Engineer: A lone tyrosine sits among the strand residues of this site on bacterial 2-C-methyl-D-erythritol 2,4-cyclodiphosphate synthase.

The target sequence is: MVKTGIGYDVHPLAEGVTLIIGGVKIDSPRGSVGHSDGDVLFHAVVDALLGAANLGDIGQHFPSSDERWQGKESIHFLEHAAELIRKEGFEIDHIDSTVILEEPKLADIIPEMTYKISYTLQIEESAVSIKATTTDKMGFIGRGEGVGAVAVATISK

The starting design, a helical minibinder of 85 residues, is: QNSPVERAMRAYARAVMREFLGDDSLDAQERFLRRVKRRTERLLAAAENENAQGPAERRRQIRIIQLKVFLRFFDYALAYVAARR

Backbone model:
């Protein structure tokens, strides 16, 4: 049985905030604002995994009001999601994703993001695909005021 | 089709469009969606034309499924834009 889920996340960008995407700190004058480290890609992947397993969404499992997750890096959310998926008897087969960000360019960073996601999920790097695009200067993402990600996860048992 | 899955996908696409593209013109939204859709179509064609065996064939089939999910998502997003014209 193969199941597929989709997830997305978006965060505002602010000056002087650290930008973390895919577990990688990125040199940028602006970073993503959130209760966690604001890692939009990890959040989208978590949401996709939970959706694929019919386990709800990221907010149900990692609410901002829960002290266990306050101040935690998003890698812990991704680790916990993988545990939940495997507890349900599923294998994680493939992650496909797109990061939507006007600046900086992510192409040189994607291999490290791929490694971090694959290592955290305990799957092969070939099972993780990360794409990046701009909105051609449209909307708050195109104005440099936000960052987004969309992910699709496939699991099986 | 108005299955529960299709209704959920349409609602999801609508939410993503509001979050990502905000108040840009409908023409700009459509142009962006068609650009990312064309990229996804090229990736799907490449995956469909790839020769693979064993575990690589299973991974190829999963990639095809995922790319088709993205195409459905973009089609729902385009329909949302069209409805607002």
């Amino acid at each position: 049985m193969v199941k597929t889920g989709i997830g997305y996340d978006v965060h505002p960008l602010a000056e002087g905030v650290t930008l973390i995407i895919g577990g990688v700190k990125i040199d940028s004058p602006r970073g993503s604002v959130g209760h966690s480290d604001g890692d939009v890609l990890f959040h989208a992947v978590v949401d996709a995994l939970l959706g694929a397993a019919n386990l709800g969404d990221i907010g149900q499992h990692f609410p901002s009001s829960d002290e266990r997750w306050q101040g935690k890096e998003s890698i812990h959310f991704l680790e916990h999601a993988a545990e939940l998926i495997r507890k349900e008897g599923f294998e994680i087969d493939h992650i496909d994703s797109t990061v939507i960000l006007e600046e900086p360019k992510l192409a040189d960073i994607i291999p490290e993001m791929t490694y971090k996601i694959s290592y955290t999920l305990q799957i092969e790097e070939s099972a993780v695909s990360i794409k990046a695009t701009t909105t051609d200067k449209m909307g708050f993402i195109g104005r440099g005021e936000g960052v987004g990600a969309v992910a699709v996860a496939t699991i099986s048992k | 089709q108005n299955s529960p899955v299709e209704r959920a996908m349409r609602a999801y696409a609508r939410a993503v469009m509001r979050e990502f593209l905000g108040d840009d013109s409908l023409d700009a939204q459509e142009r962006f969606l068609r650009r990312v859709k064309r990229r996804t179509e090229r990736l799907l064609a490449a995956a469909e034309n790839e020769n693979a065996q064993g575990p690589a064939e299973r991974r190829r089939q999963i990639r095809i499924i995922q790319l088709k999910v993205f195409l459905r998502f973009f089609d729902y997003a385009l329909a949302y834009v069209a409805a607002r014209r």

Analyst: Every structure and binding effect we discuss is predicted, and none is measured.

Engineer: What does Val5→Glu do in the binder's first helix?

Analyst: Predicted binding is about the same, so the starting design stays. Neither version settles into a reliable position on the target, which leaves no contacts to compare.

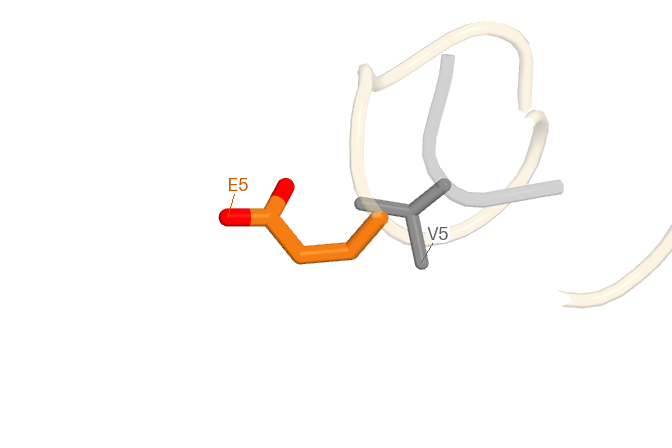
Val5→Glu, with the old side chain gray and the new one orange; target residues, blue in these close-ups, are too distant to appear here. Here and below, any dashes link polar atoms that lie close in one sampled model; the description keeps to bonds found in a majority of the models.

Engineer: How about Glu19→Leu in the first helix with Arg63→Asn in the third?

Analyst: That candidate is a poorer predicted binder and is dropped. It removes two charges, but its placement is still uncertain, and neither mutation can be singled out.

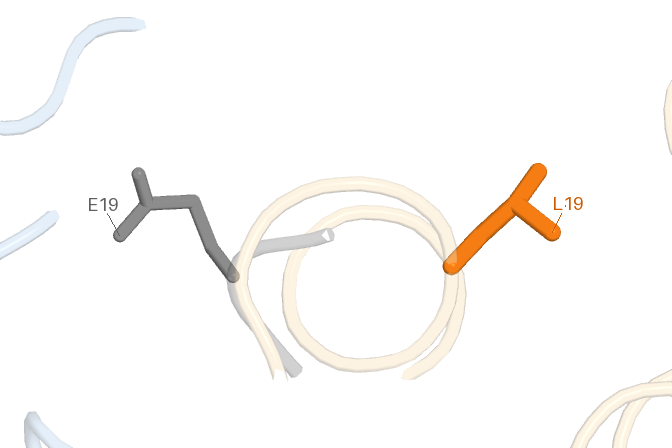
Glu19→Leu, with the old binder laid onto the new pose and no target residue near enough to draw.

Engineer: And Tyr12→Thr, in the first helix?

Analyst: It is expected to be a stronger binder and becomes the best design so far. The binder now has a well-defined position, with Thr12 against the target's Ile6 and Tyr8. A plausible reading is that the bulky ring keeps the helix from lying close to this strand, while threonine fits.

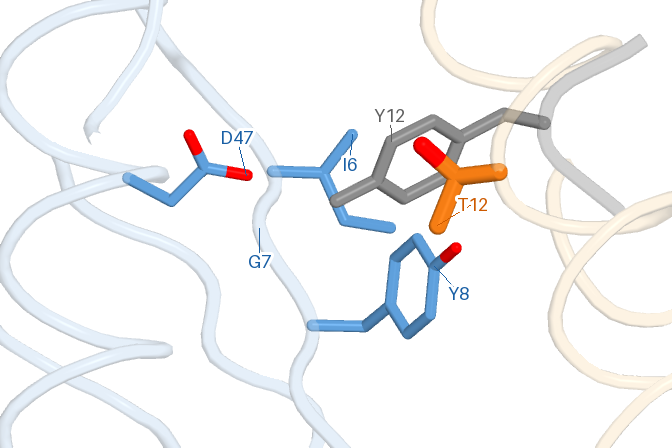
Tyr12→Thr beside target residues Ile6, Gly7, Tyr8 and Asp47.

Engineer: Building on that, what about Arg63→Ser?

Analyst: Expected binding hardly moves, and Arg63 stays. The arginine only grazes the target's His94 and serine makes no lasting contact, so there seems little to lose.

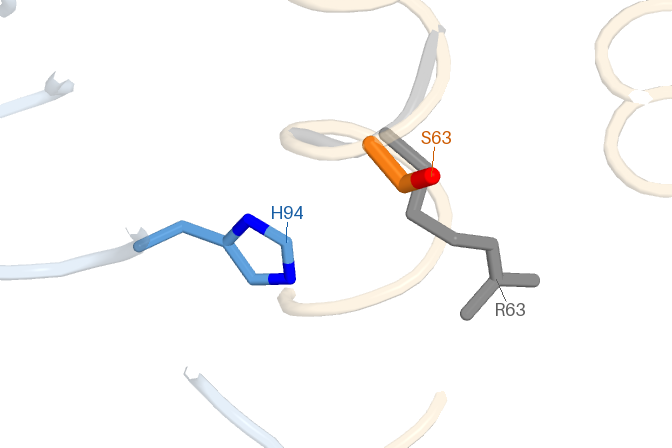
Arg63→Ser near the target's His94.

Engineer: What does Val5→Glu do with Thr12 in place?

Analyst: This time the candidate is a better predicted binder, and Glu5 is kept. Both side chains merely brush the target's Thr4, so the contacts don't explain the gain. A mutation that is neutral in one background can matter in another, perhaps here because the binder now has a settled position.

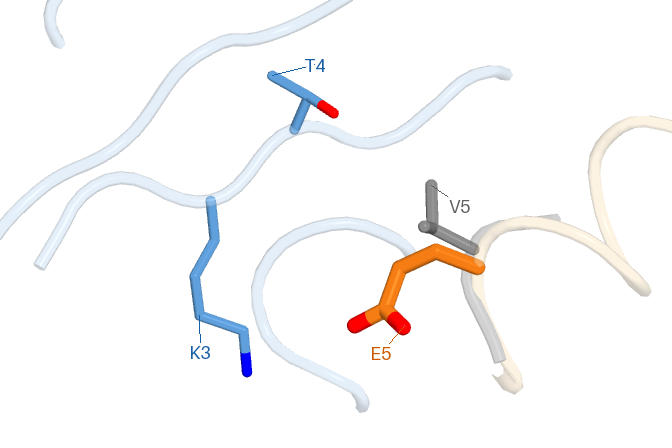
Val5→Glu alongside target residues Lys3 and Thr4.

Engineer: What happens with Phe20→Ala, further along that helix?

Analyst: It is about as good a predicted binder, so Phe20 remains. The ring lies against the target's Tyr8, Val10, Ile100, Ile141, Gly148 and Val150, whereas alanine just skims Phe140 and Ile141. The contacts leave unexplained why so much hydrophobic packing can go without a clear cost.

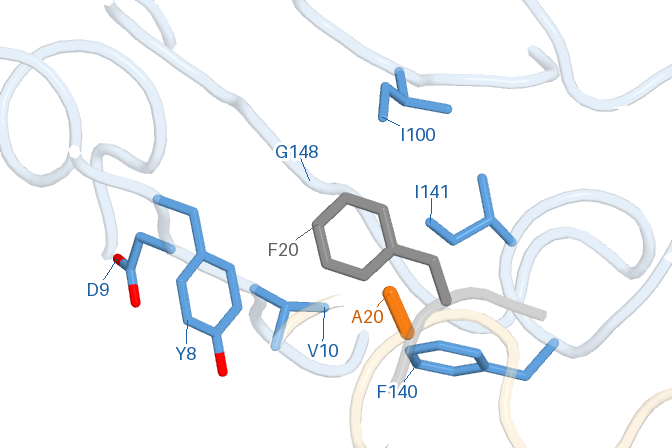
Phe20→Ala among target residues including Tyr8, Val10, Ile100, Phe140 and Ile141.

Engineer: And Arg58→Lys in the third helix?

Analyst: Predicted binding stays level, and Arg58 is retained. Arginine forms a salt bridge with the target's Asp93, while lysine, despite carrying the same charge, holds no steady contact. The bridge appears to add little at this stage.

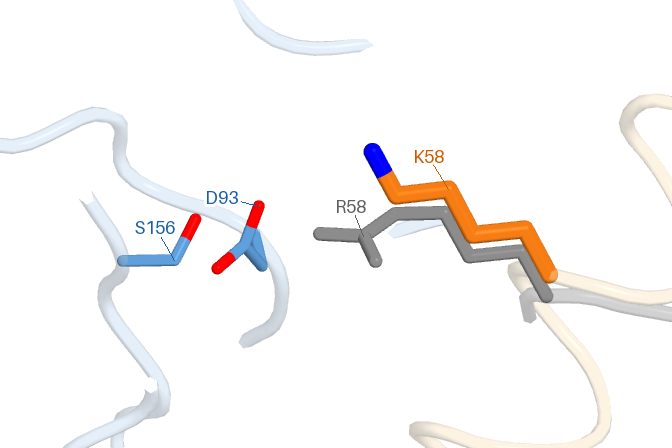
Arg58→Lys with the target's Asp93 and Ser156.

Engineer: How does Met9→Val fare in the first helix?

Analyst: It is expected to be a much stronger binder and is carried forward. Either residue makes only glancing contact with the target's Ile6, and the differences lie elsewhere. Binder residues Phe32, Arg63 and Phe70 gain packing against the target's Thr133, His94 and Val150 respectively, while the binder's Gln66 loses a hydrogen bond to the His94 backbone. The shorter side chain may let the whole bundle seat differently.

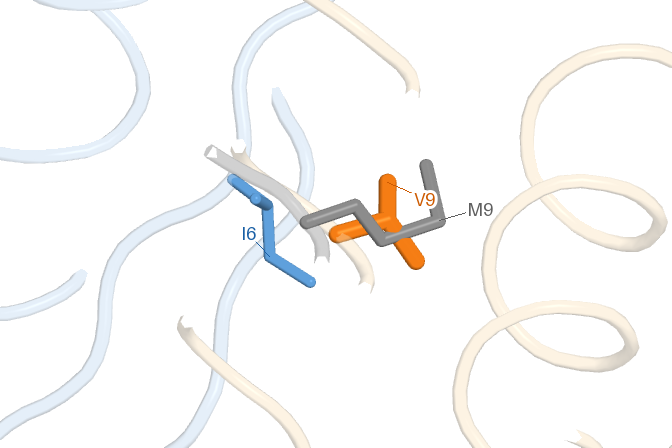
Met9→Val next to the target's Ile6.

Engineer: What about Thr12→Ile together with Phe70→Leu in the third helix?

Analyst: The pair gives a far poorer predicted binder and is set aside. Ile12 still meets the target's Ile6 and Tyr8 and adds Gly7. Phe70 covers the target's Asp96, Val150 and Val152, but leucine reaches only Val152. The binder's Val9 and Val69 gain packing on the target's Ile6 and Thr4. In its second helix, however, Phe32 leaves the target's Thr133, and Arg35 loses hydrogen bonds to that threonine and the Thr134 backbone. This candidate alone can't apportion the damage.

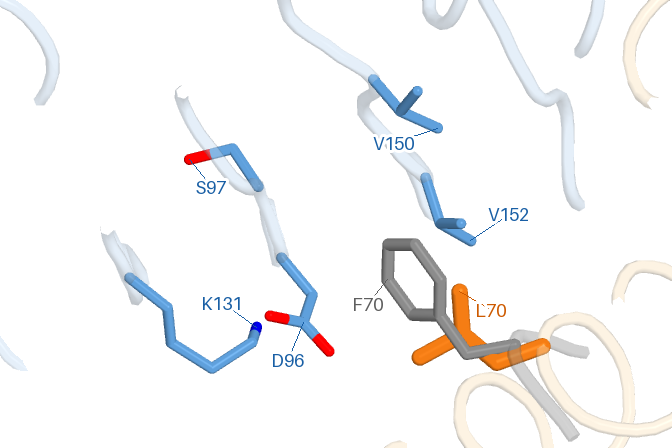
Phe70→Leu, one of the paired mutations, with target residues including Asp96, Val150 and Val152.

Engineer: And Phe70→Leu by itself?

Analyst: That is expected to be a weaker binder, so Phe70 stays. Leucine again gives up the target's Asp96 and Val150, suggesting that the ring's breadth is needed to span these strands. The binder's Arg35 and Arg39 lose hydrogen bonds to the target backbone at Thr134 and Ala132, though Gln66 regains its bond at His94. Since the pair does worse, Ile12 probably adds harm, through extra bulk or the missing hydroxyl.

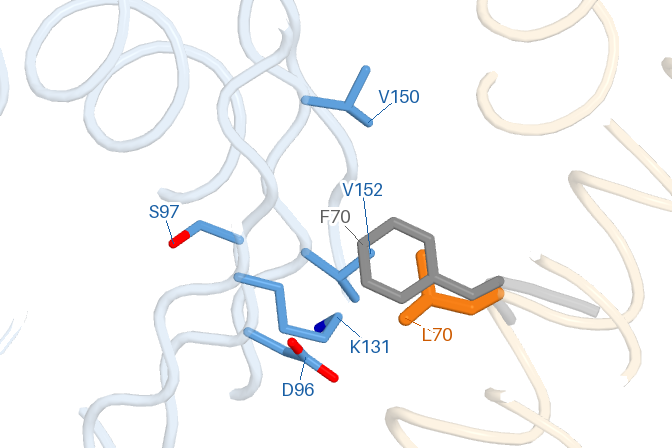
Phe70→Leu alone, with the target's Asp96, Ser97, Lys131, Val150 and Val152.

Engineer: What does the neighbouring Val69→Trp do?

Analyst: It makes a poorer predicted binder and isn't kept. Valine rests on the target's Val152, and tryptophan extends to Thr4, Gly5 and Ile6 as well. The binder's Gln66 also recovers its bond to the target's His94 backbone. The added contacts don't account for the decline, though the large ring may disturb how the helix sits.

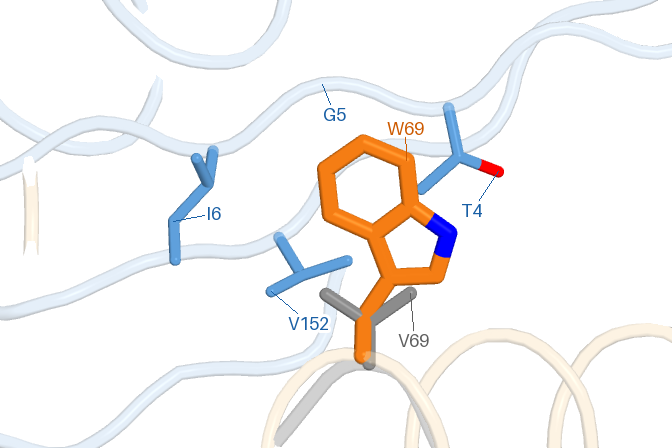
Val69→Trp with target residues Thr4, Gly5, Ile6 and Val152.

Engineer: And Val36→Trp, in the second helix?

Analyst: This is a far better predicted binder and becomes the best design so far. Valine scarcely reaches the target's Thr133, whereas tryptophan lies across Thr98, Ile100 and Val150. The indole probably fills space over a largely hydrophobic patch, outweighing the lost contact between the binder's Leu21 and the target's Thr135.

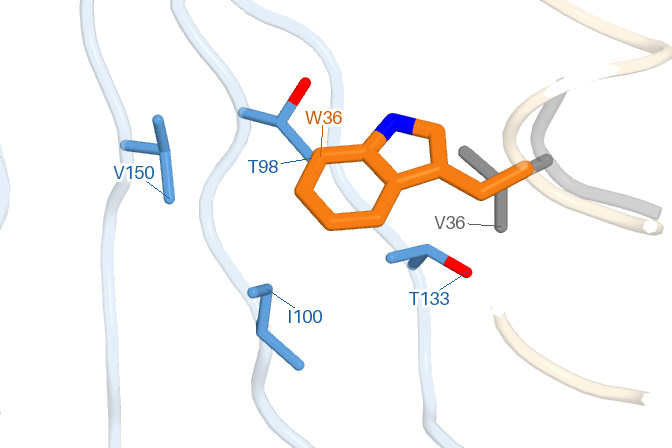
Val36→Trp with the target's Thr98, Ile100, Thr133 and Val150.

Engineer: What about Gln29→Asp in the same helix?

Analyst: The candidate is expected to be a weaker binder, so Gln29 remains. Both residues touch the target's Met138, but a short, charged side chain may suit that nonpolar neighbour less. The binder's Arg35 also loses its hydrogen bond to the target's Thr133, and Gln66 shifts its bond with the target backbone from Thr154 to Val152.

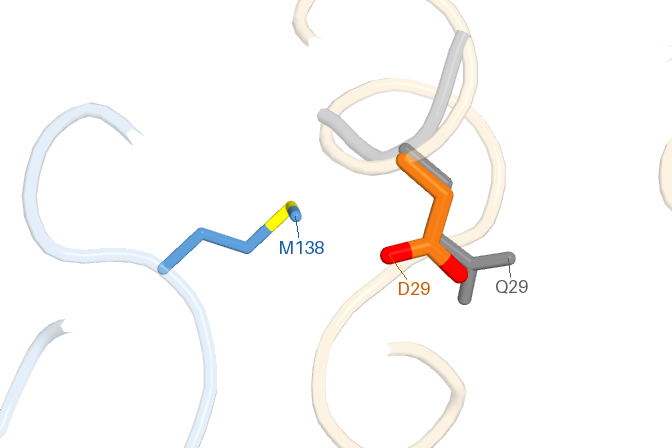
Gln29→Asp beside the target's Met138.

Engineer: How do Asp24→Met, in the loop after the first helix, and Gln66→Thr, in the third helix, do together?

Analyst: They give a better predicted binder, and both are kept. Asp24 touches the target's Met138 and hydrogen-bonds to the Gly139 backbone, while methionine packs against both. Thr66 keeps glutamine's packing on the target's His94 and Val152 and a hydrogen bond to Thr154. It gives up packing on Asp96 and Thr154, along with bonds to His94 and the Thr154 backbone.

Elsewhere, the binder's Glu5 gains a bond to the target's Thr4 backbone, and Phe20 and Phe32 pick up the target's Val150 and Ile100. The target's Met138 loses Gln29 and Phe32 as partners, and its His94 loses Ile62. Methionine may be a better match for Met138, but neither mutation can take the credit alone.

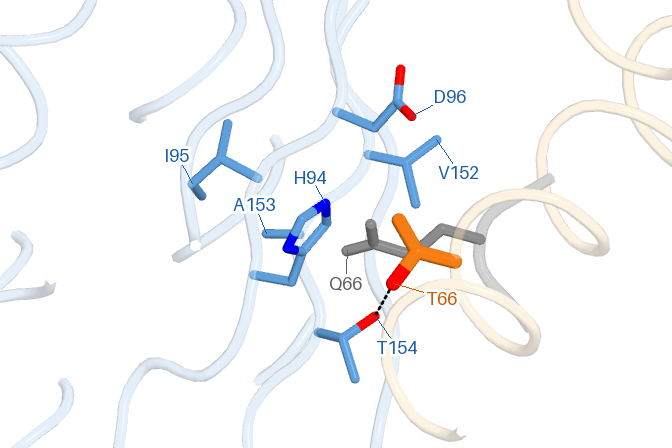
Gln66→Thr among target residues including His94, Asp96, Val152 and Thr154.

Engineer: What about Asp23→Pro in that loop, with Trp36→Tyr?

Analyst: That is a poorer predicted binder, and neither mutation is kept. Asp23 forms a salt bridge with the target's Arg143, bonds to the Phe140 backbone and touches Gly139 and Phe140. Proline retains only the Phe140 packing. Trp36 hydrogen-bonds to the target's Thr98 and covers it, Ile100 and Val150, while tyrosine packs and bonds at Thr133 instead. Either loss could be responsible, despite a new contact between the binder's Phe70 and the target's Ala151.

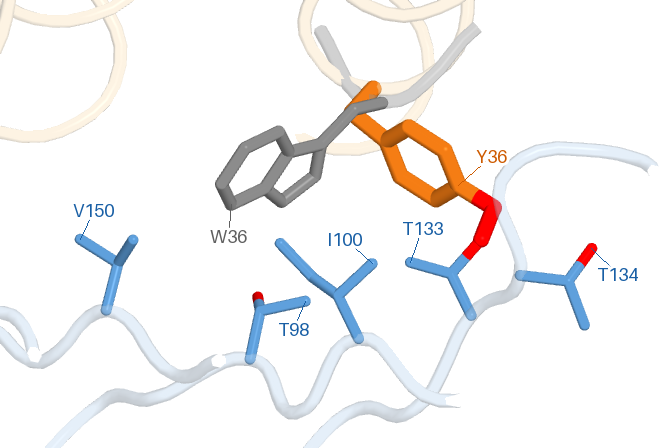
Trp36→Tyr with the target's Thr98, Ile100, Thr133, Thr134 and Val150.

Engineer: Which design is best overall?

Analyst: The one carrying Val5→Glu, Met9→Val, Tyr12→Thr, Asp24→Met, Val36→Trp and Gln66→Thr. It is expected to be a much stronger binder than the start, and its interface is modelled with confidence.

Its sequence is: QNSPEERAVRATARAVMREFLGDMSLDAQERFLRRWKRRTERLLAAAENENAQGPAERRRQIRIITLKVFLRFFDYALAYVAARR

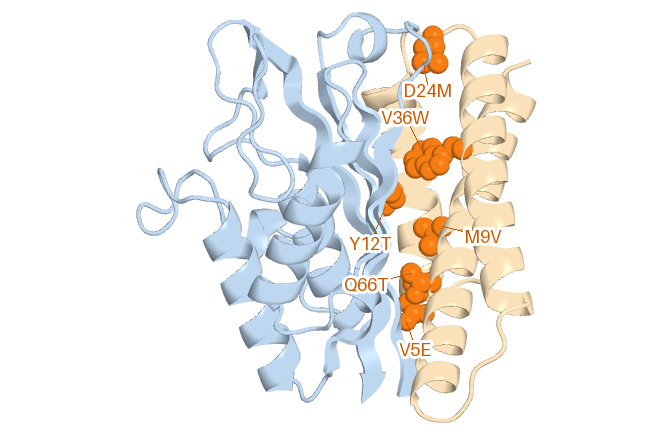
The whole final complex, with the target pale blue, the binder pale orange and the side chains that differ from the start as orange spheres.

Engineer: So what does this target want from a binder?

Analyst: The predictions favor broad aromatic side chains at particular spots on its strands: tryptophan at binder position 36 over the target's Thr98, Ile100 and Val150, and phenylalanine at 70 over Asp96, Val150 and Val152. They favor compact residues nearby, with threonine at 12 against the target's Ile6 and Tyr8, and valine at 9 and 69.

Around that core, they favor glutamate at 5 beside the target's Thr4 and, as a pair, methionine at 24 on the target's Met138 and threonine at 66 bonded to its Thr154. The binder's Asp23 and Arg35 supply salt bridges to the target's Arg143 and Asp136, though neither is varied alone. Binder positions 20, 58 and 63 also meet the target, yet each tolerates a smaller residue in an earlier background.

The predictions argue against tyrosine or probably isoleucine at 12, tryptophan at 69, leucine at 70, aspartate at 29, and proline at 23 combined with tyrosine at 36. Bulk appears to help only where the target leaves room for it.